The target is a bacteriophage T5 Orf172 DNA-binding domain-containing protein from Dokdonella, or possibly one domain of it. The site is mostly helical, a stretch of leucines and other nonpolar side chains bordered by arginines and acidic residues.

The target sequence: MDNAIATGDPGPPLQLSRGRAFVYVLPVRDDTLFKIGFARDPLQRWRSLHPRCLRYFDFRAGALVETARVAQARALERTLLQRFAAYTAFAPLAAASEAGGEREWFRGVLDEAADAAAALAASQDFTLSRPIGTWLRSQLDARCDALFGWSARLLEAIDVARVYDTSGSERRRLEHALRDTLDACREVGLDIEARLPAAVVRWWDAGESSSER

The starting design, a 66-residue minibinder with three helices: MSEDEKRVEELFKEQIRGELTPEGKKELRRLLKNDPDAIDAFLENLLEFFIDYGVLKDEDDEDDER

Predicted starting complex, target first:
Amino acid sequence: MDNAIATGDPGPPLQLSRGRAFVYVLPVRDDTLFKIGFARDPLQRWRSLHPRCLRYFDFRAGALVETARVAQARALERTLLQRFAAYTAFAPLAAASEAGGEREWFRGVLDEAADAAAALAASQDFTLSRPIGTWLRSQLDARCDALFGWSARLLEAIDVARVYDTSGSERRRLEHALRDTLDACREVGLDIEARLPAAVVRWWDAGESSSER
Amino acid sequence: MSEDEKRVEELFKEQIRGELTPEGKKELRRLLKNDPDAIDAFLENLLEFFIDYGVLKDEDDEDDER
């Protein structure tokens, strides 16, 4: 099947069947508990485990391995699950039971599991992110399209509010949301100006100092 | 989660809603200026916001198409 697809076969390649895959060693914040798992989209998988995953898991630790193919990730996951089987723990009550993976939780050997993932990644020349937070920053950069879209919609809402909001309170609320968010992004060193709509950049440059009300 | 991380989350939510007070803005700026943990907390909240925004956009597009 994997090598039978040729030019002329009309079967559409699914994005997931072409995509890279990941194995994660994902610790719970302020706990010794962690999960070993597989995902094609780690953020989507982690959100299925816990709706507030970015606050529940500890991304200042752990490891994420990117492989070129699903089969490589599955093999890596299996190796790690087998190696650490003696340290299996109950899944946390906070994790959604319908998400699956109840037997892929471990306790007390986070560093050993992350080291094993790193060693396997190095031996097969896979990409390693350790701690996982390194990868999360790259995901933020990749999602600047959301900032572009959100800022465009907010500026449009501001323009609409100029016409229809007689008190000006909704317009000012929207202006504060947009300006304060863009200012904070700049403060933390995100290079966003080239990634924003030109109209938003012009509005932003027109300045909070010139906007007295 | 640390007290500073919780505070950054609170201030971020007020910011996105356009409800950040001048005092809250000054406090957020102070936290972000020299505290790597506060910067990381801000970026995590921003990422979560972008992911949520992308999900809602995809659902809207799906509703209109066949």
């Amino acid at each position: 099947m994997d090598n039978a697809i040729a030019t002329g076969d009309p079967g559409p390649p699914l994005q997931l069947s072409r995509g890279r895959a990941f194995v994660y060693v994902l610790p719970v914040r302020d706990d010794t508990l962690f999960k070993i798992g597989f995902a094609r989209d780690p953020l989507q998988r982690w959100r299925s485990l816990h709706p507030r995953c970015l606050r529940y898991f500890d991304f200042r630790a752990g490891a994420l391995v990117e492989t070129a193919r699903v089969a490589q990730a599955r093999a890596l996951e299996r190796t790690l699950l087998q190696r650490f089987a003696a340290y299996t723990a109950f899944a946390p009550l906070a994790a959604a039971s319908e998400a699956g993976g109840e037997r892929e939780w471990f306790r007390g050997v986070l560093d050993e599991a992350a080291d094993a993932a790193a060693a396997l990644a190095a031996s097969q020349d896979f990409t390693l992110s350790r701690p996982i937070g390194t990868w999360l920053r790259s995901q933020l950069d990749a999602r600047c399209d959301a900032l572009f879209g959100w800022s465009a919609r907010l500026l449009e809402a501001i323009d609409v509010a100029r016409v229809y909001d007689t008190s000006g309170s909704e317009r000012r609320r929207l202006e504060h949301a947009l300006r304060d968010t863009l200012d904070a992004c700049r403060e933390v060193g995100l290079d966003i100006e080239a990634r924003l709509p030109a109209a938003v950049v012009r509005w932003w440059d027109a300045g909070e100092s010139s906007s007295e009300r | 989660m640390s007290e500073d991380e919780k505070r950054v989350e609170e201030l971020f939510k007020e910011q996105i809603r356009g409800e950040l007070t001048p005092e809250g803005k000054k406090e957020l700026r102070r936290l972000l200026k020299n505290d790597p943990d506060a910067i990381d907390a801000f970026l995590e909240n921003l990422l979560e916001f972008f992911i949520d925004y992308g999900v809602l956009k995809d659902e809207d597009d799906e509703d209109d198409e066949r």

Nothing here is measured, as both the structures and the outcomes are computer predictions. Each trial mutates the template, meaning the best design so far, and is compared with it. Mutations are always in the binder.

Trial 1 makes Asp37Leu and Leu46Ile in the third helix. Asp37 grazes the target's Arg60, while Leu46 rests against its Leu140 and Cys185. The modelled interaction gets much weaker. The binder shifts, Leu37 finds no lasting partner, and Ile46 keeps only Cys185. Isoleucine branches closer to the backbone and may fit poorly here, though either mutation could be responsible.

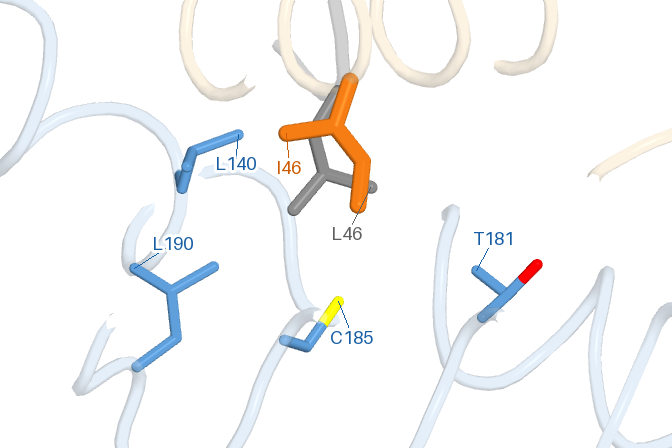
Leu46Ile near target Leu140 and Cys185, with the old side chain gray, the new one orange and target residues blue. In every panel, a dashed line is a polar contact in that particular model; some don't hold up in repeat predictions, and the text doesn't count them.

Trial 2 pairs Arg29Met in the second helix with Glu44Tyr in the third. The binder's Arg29 brushes target Glu187, and Glu44 forms a salt bridge with the target's own Arg29. The predicted effect is positive, and this design becomes the template. Met29 lies along target Asp183 and Glu187, and Tyr44 meets target Phe59 and Leu136. Covering nonpolar surface plausibly outweighs the lost salt bridge.

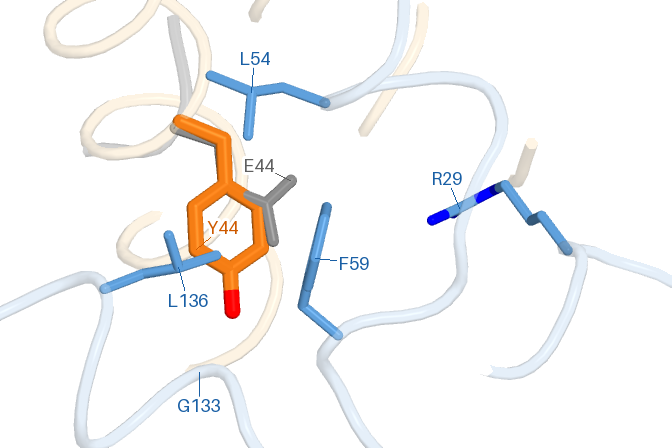
Glu44Tyr with target Arg29, Phe59 and Leu136.

In trial 3, Met29Arg restores the arginine in place of that contact with target Asp183 and Glu187, and Phe50Met replaces a third-helix ring touching target Ala146 and Leu147. The design ranks about level, so the template stays. The arginine touches target Glu187 but nears the like charge of Arg213, while Met50 reaches target Leu140, Arg143 and Ala146. This hints that Tyr44 matters more than Met29, although Met50 clouds the comparison.

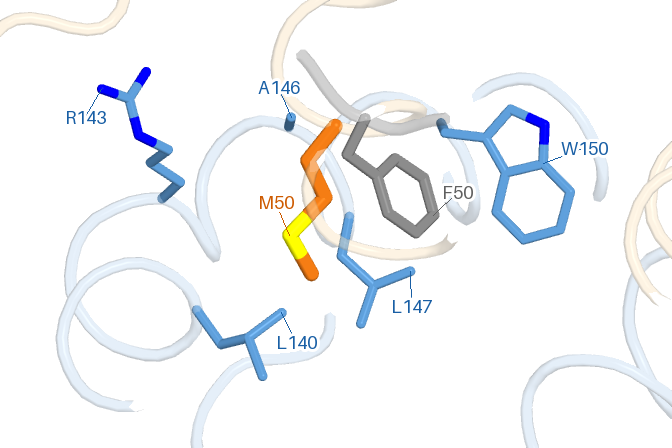
Phe50Met with target Leu140, Arg143, Ala146 and Leu147.

Trial 4 combines Leu32Asp and Phe50Leu. Leu32, in the second helix, sits against target Ala184 and Val188, and Phe50 against target Ala146 and Leu147. The pair is computed to be strongly unfavorable. The binder cannot be placed reliably, so its new contacts are unknown. One possible cause is the cost of pressing a charged aspartate onto a nonpolar patch.

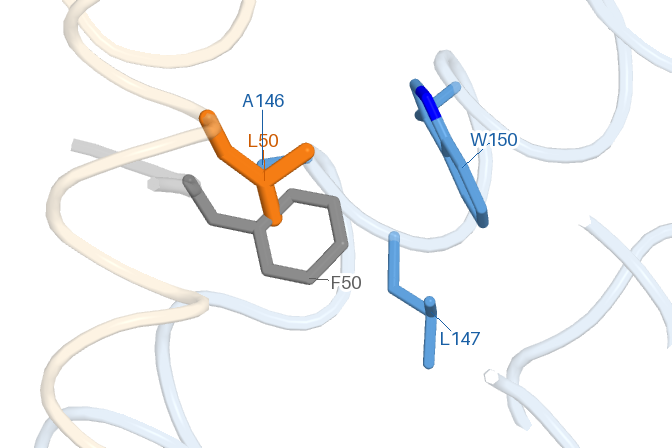
Phe50Leu, overlaid on the template's pose, with target Ala146, Leu147 and Trp150.

Trial 5 brings Met1Ile and Gln15Thr. Met1 makes a backbone hydrogen bond with target Asp30, and Gln15, in the first helix, touches target Asp180 and Thr181, hydrogen bonding to the latter. The predicted effect is neutral. Ile1 retains the backbone bond, and Thr15 keeps its neighbors without the hydrogen bond, which suggests that bond adds little.

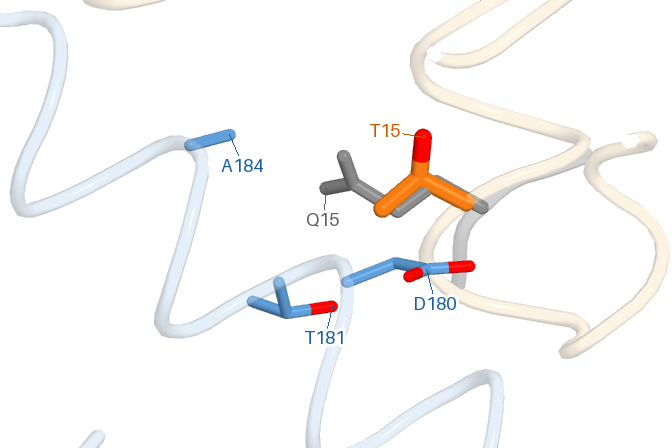
Gln15Thr beside target Asp180, Thr181 and Ala184.

Trial 6 tests Leu32Gly with Gly54Phe. The leucine covers target Ala184 and Val188, while Gly54, late in the third helix, has no regular partner. This design ranks far lower. Gly32 loses touch with the target, and Phe54 only skims its Ala146. Glycine probably leaves the patch bare and may loosen the helix, though the added ring could also hurt.

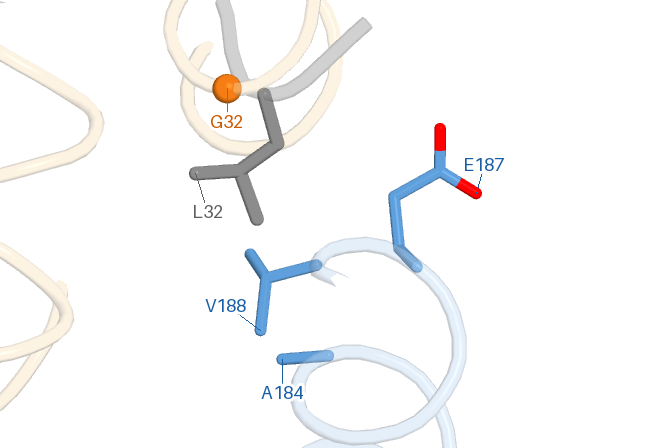
Leu32Gly opposite target Ala184, Glu187 and Val188.

Trial 7 makes Glu9Asp and Leu47Tyr. Glu9, in the first helix, forms salt bridges with target Arg52 and Arg55, and Leu47, in the third, nestles among target Leu54, Leu136 and Leu140. The modelled interaction holds steady. Asp9 keeps the bridge to Arg55, and Tyr47 touches target Leu43, Leu54 and Leu140. These leucines seem to accept a ring without rewarding it.

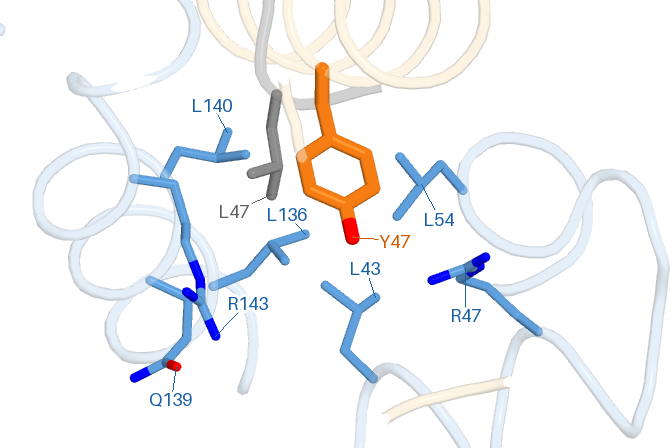
Leu47Tyr among target Leu43, Leu54, Leu136 and Leu140.

Trial 8 introduces Lys33Arg and Leu56Ala. Lys33, in the second helix, leans on target Glu187, whereas Leu56 makes no lasting contact. The ranking is essentially unchanged. Arg33 adds a salt bridge to Glu187, and Ala56 stays clear of the target. Water competes for exposed charges, which may be why the bridge brings no evident gain.

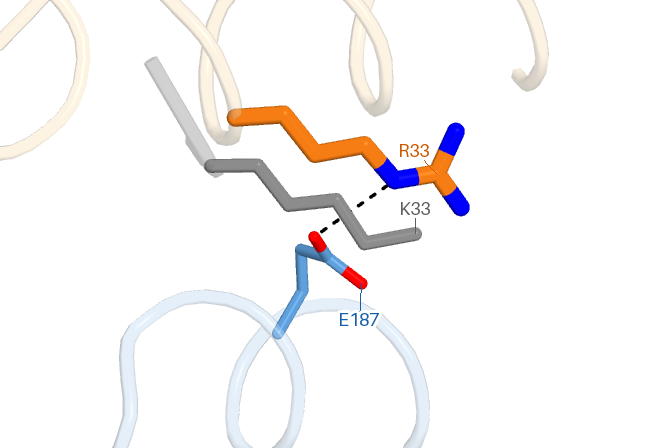
Lys33Arg next to target Glu187.

Trial 9 removes charges with Lys33Phe and Asp40Asn. Lys33 touches target Glu187, and Asp40, in the third helix, forms a salt bridge with target Arg137. The pair is computed to be neutral. Phe33 hardly reaches Glu187 and Asn40 has no stable partner, so neither original contact appears essential.

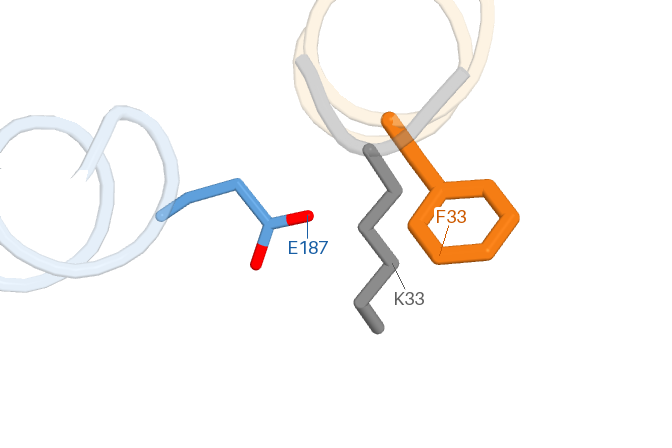
Lys33Phe next to target Glu187.

Trial 10 joins Glu9Met to Ile51Asp. Glu9 pairs with target Arg52 and Arg55, while Ile51, in the third helix, fits against target Leu43, Arg47 and Arg143. The predicted effect is negative. Met9 touches Arg55 but cannot form salt bridges, and Asp51 bridges to Arg47 and Arg143 but gives up Leu43. The new charge pairs may not repay the lost nonpolar contact, or the missing charge at position 9 may be the cost.

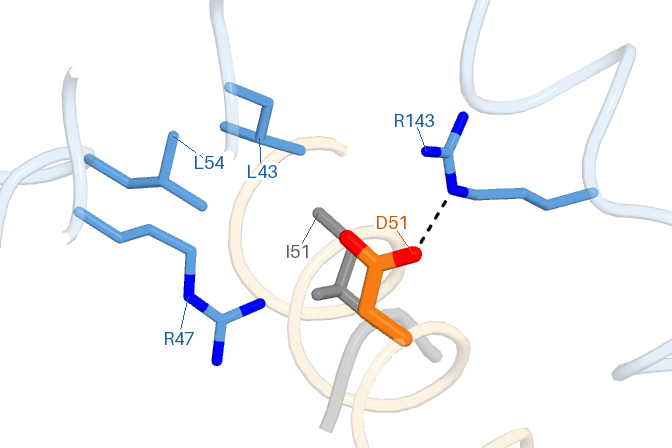
Ile51Asp with target Leu43, Arg47 and Arg143.

Trial 11 puts Lys33Arg together with Phe50Leu, changing the side chains that meet target Glu187 and target Ala146 and Leu147, respectively. The design ranks alongside the template. Arg33 again bridges to Glu187, and Leu50 keeps the ring's partners while adding target Arg143. Since leucine is tolerated here, Leu32Asp is the likelier cause of the drop in trial 4.

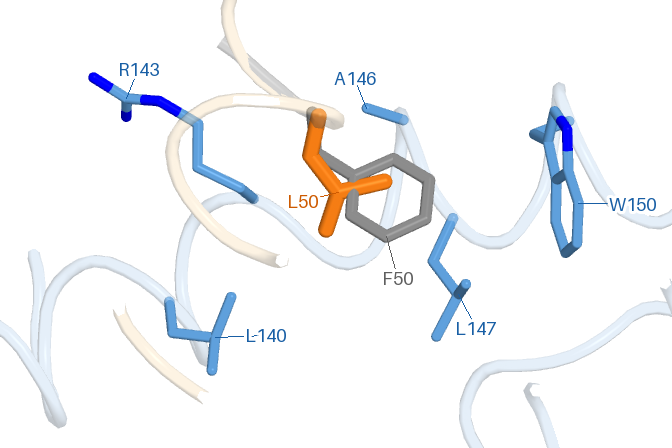
Phe50Leu with target Arg143, Ala146 and Leu147.

Trial 12 enlarges third-helix rings through Phe42Tyr and Phe50Trp. Phe42 lies against target Ala184 and Val188, and Phe50 against target Ala146 and Leu147. There is no appreciable change in the modelled interaction. Tyr42 keeps the same neighbors, and Trp50 extends to target Leu140 and Arg143 as well. Position 50 appears to accommodate hydrophobic side chains of quite different sizes.

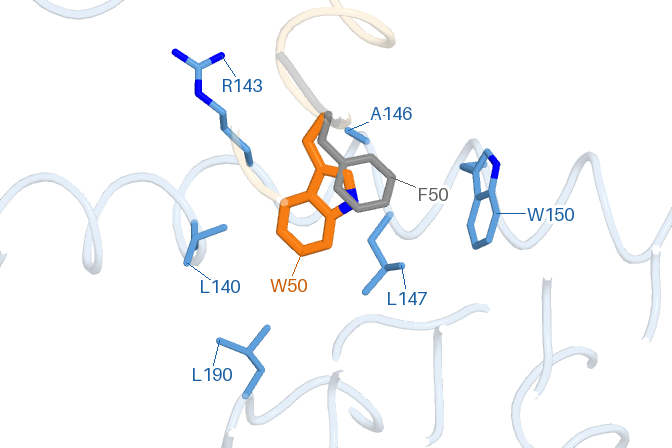
Phe50Trp with target Leu140, Arg143, Ala146 and Leu147.

Trial 13 makes Lys25Arg and Glu48Phe. Lys25, in the second helix, forms salt bridges with target Asp180 and Asp183. Glu48, in the third, touches target Leu54 and pairs with target Arg55. The modelled interaction gets stronger, making this the new template. Arg25 preserves the aspartate bridges, while Phe48 settles among target Leu43, Arg47, Cys53 and Leu54. A ring plausibly suits this largely nonpolar spot better than an acid, but the two mutations are not tested separately.

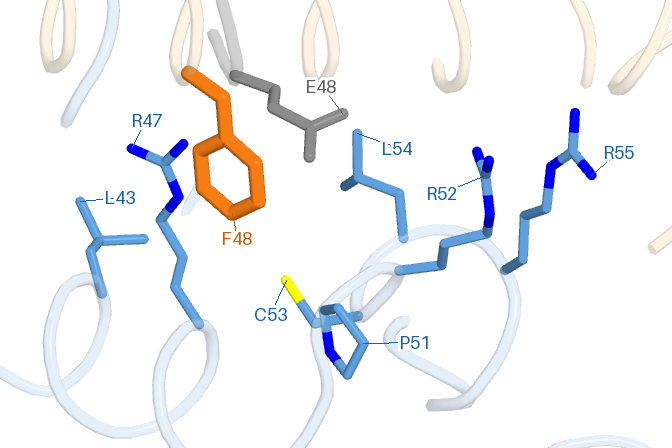
Glu48Phe among target Leu43, Arg47, Cys53, Leu54 and Arg55.

Trial 14 applies Glu9Asp and Leu32His. Glu9 now bridges only to target Arg55, and Leu32 still covers target Ala184 and Val188. The design ranks lower. Asp9 keeps its bridge, but His32 touches only Val188, and the binder's Arg25 loses target Asp183. Glu9Asp is tolerated in trial 7, so the more polar histidine is the likelier culprit.

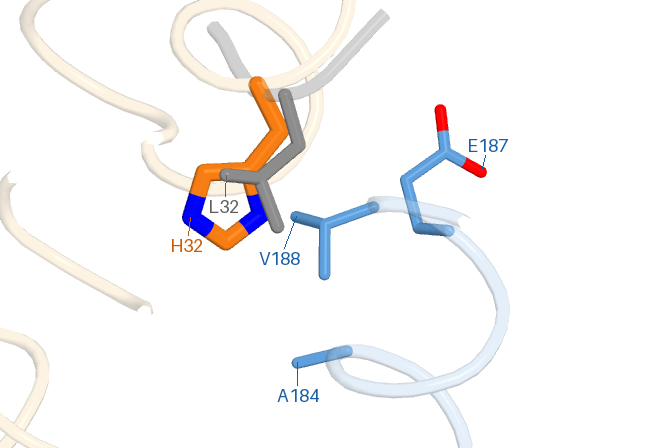
Leu32His opposite target Ala184, Glu187 and Val188.

Trial 15 combines Gln15Met with Glu65Tyr. Gln15 touches target Asp180 and hydrogen bonds to target Thr181, while Glu65, in the tail, has no consistent partner. The predicted effect is negligible. Met15 touches the same residues without the hydrogen bond, and Tyr65 remains unengaged. As with threonine, that bond looks dispensable.

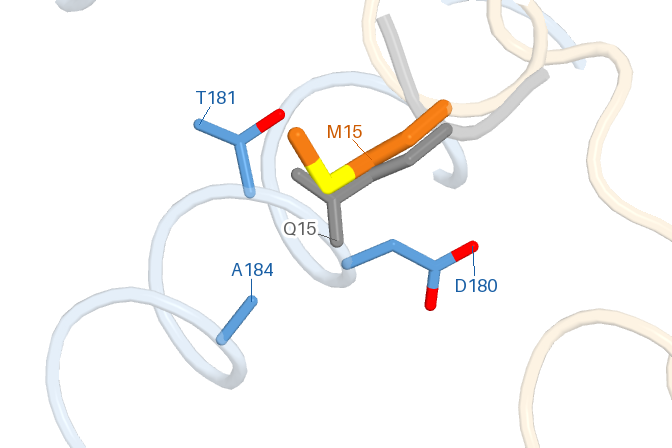
Gln15Met beside target Asp180, Thr181 and Ala184.

The best design overall comes from trial 13 and carries Lys25Arg, Arg29Met, Glu44Tyr and Glu48Phe. It ranks higher than the start, and its interface is predicted with confidence.

Its sequence: MSEDEKRVEELFKEQIRGELTPEGRKELMRLLKNDPDAIDAFLYNLLFFFIDYGVLKDEDDEDDER

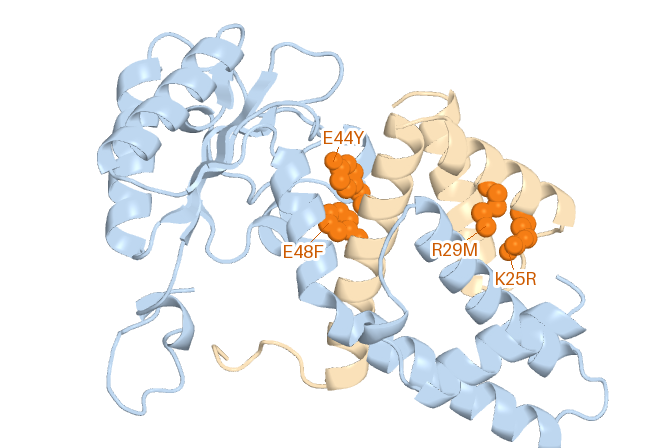
The final complex, with the target pale blue, the binder pale orange and the side chains that differ from the start as orange spheres.

For this target, the predictions favor a third helix with a broad hydrophobic face. Both improvements include an aromatic ring replacing a glutamate near target Leu54, at binder positions 44 and 48, although each comes with another mutation. Binder Leu43, Leu46 and Leu47 gather around target Leu140, and Ile51 meets target Leu43. Position 50 accepts phenylalanine, methionine, leucine or tryptophan, and positions 42 and 47 tolerate tyrosine.

On the second helix, the predictions favor leucine at position 32, over target Ala184 and Val188, since every design with aspartate, glycine or histidine there ranks lower. Isoleucine at 46 and aspartate at 51 also call for caution, though neither is tested alone. Around the edge, the best design keeps a positive charge at 25 for target Asp180 and Asp183, and a negative one at 9 for target Arg55, while positions 15, 33 and 40 look permissive. Above all, the predictions argue against giving up nonpolar contact to gain a salt bridge.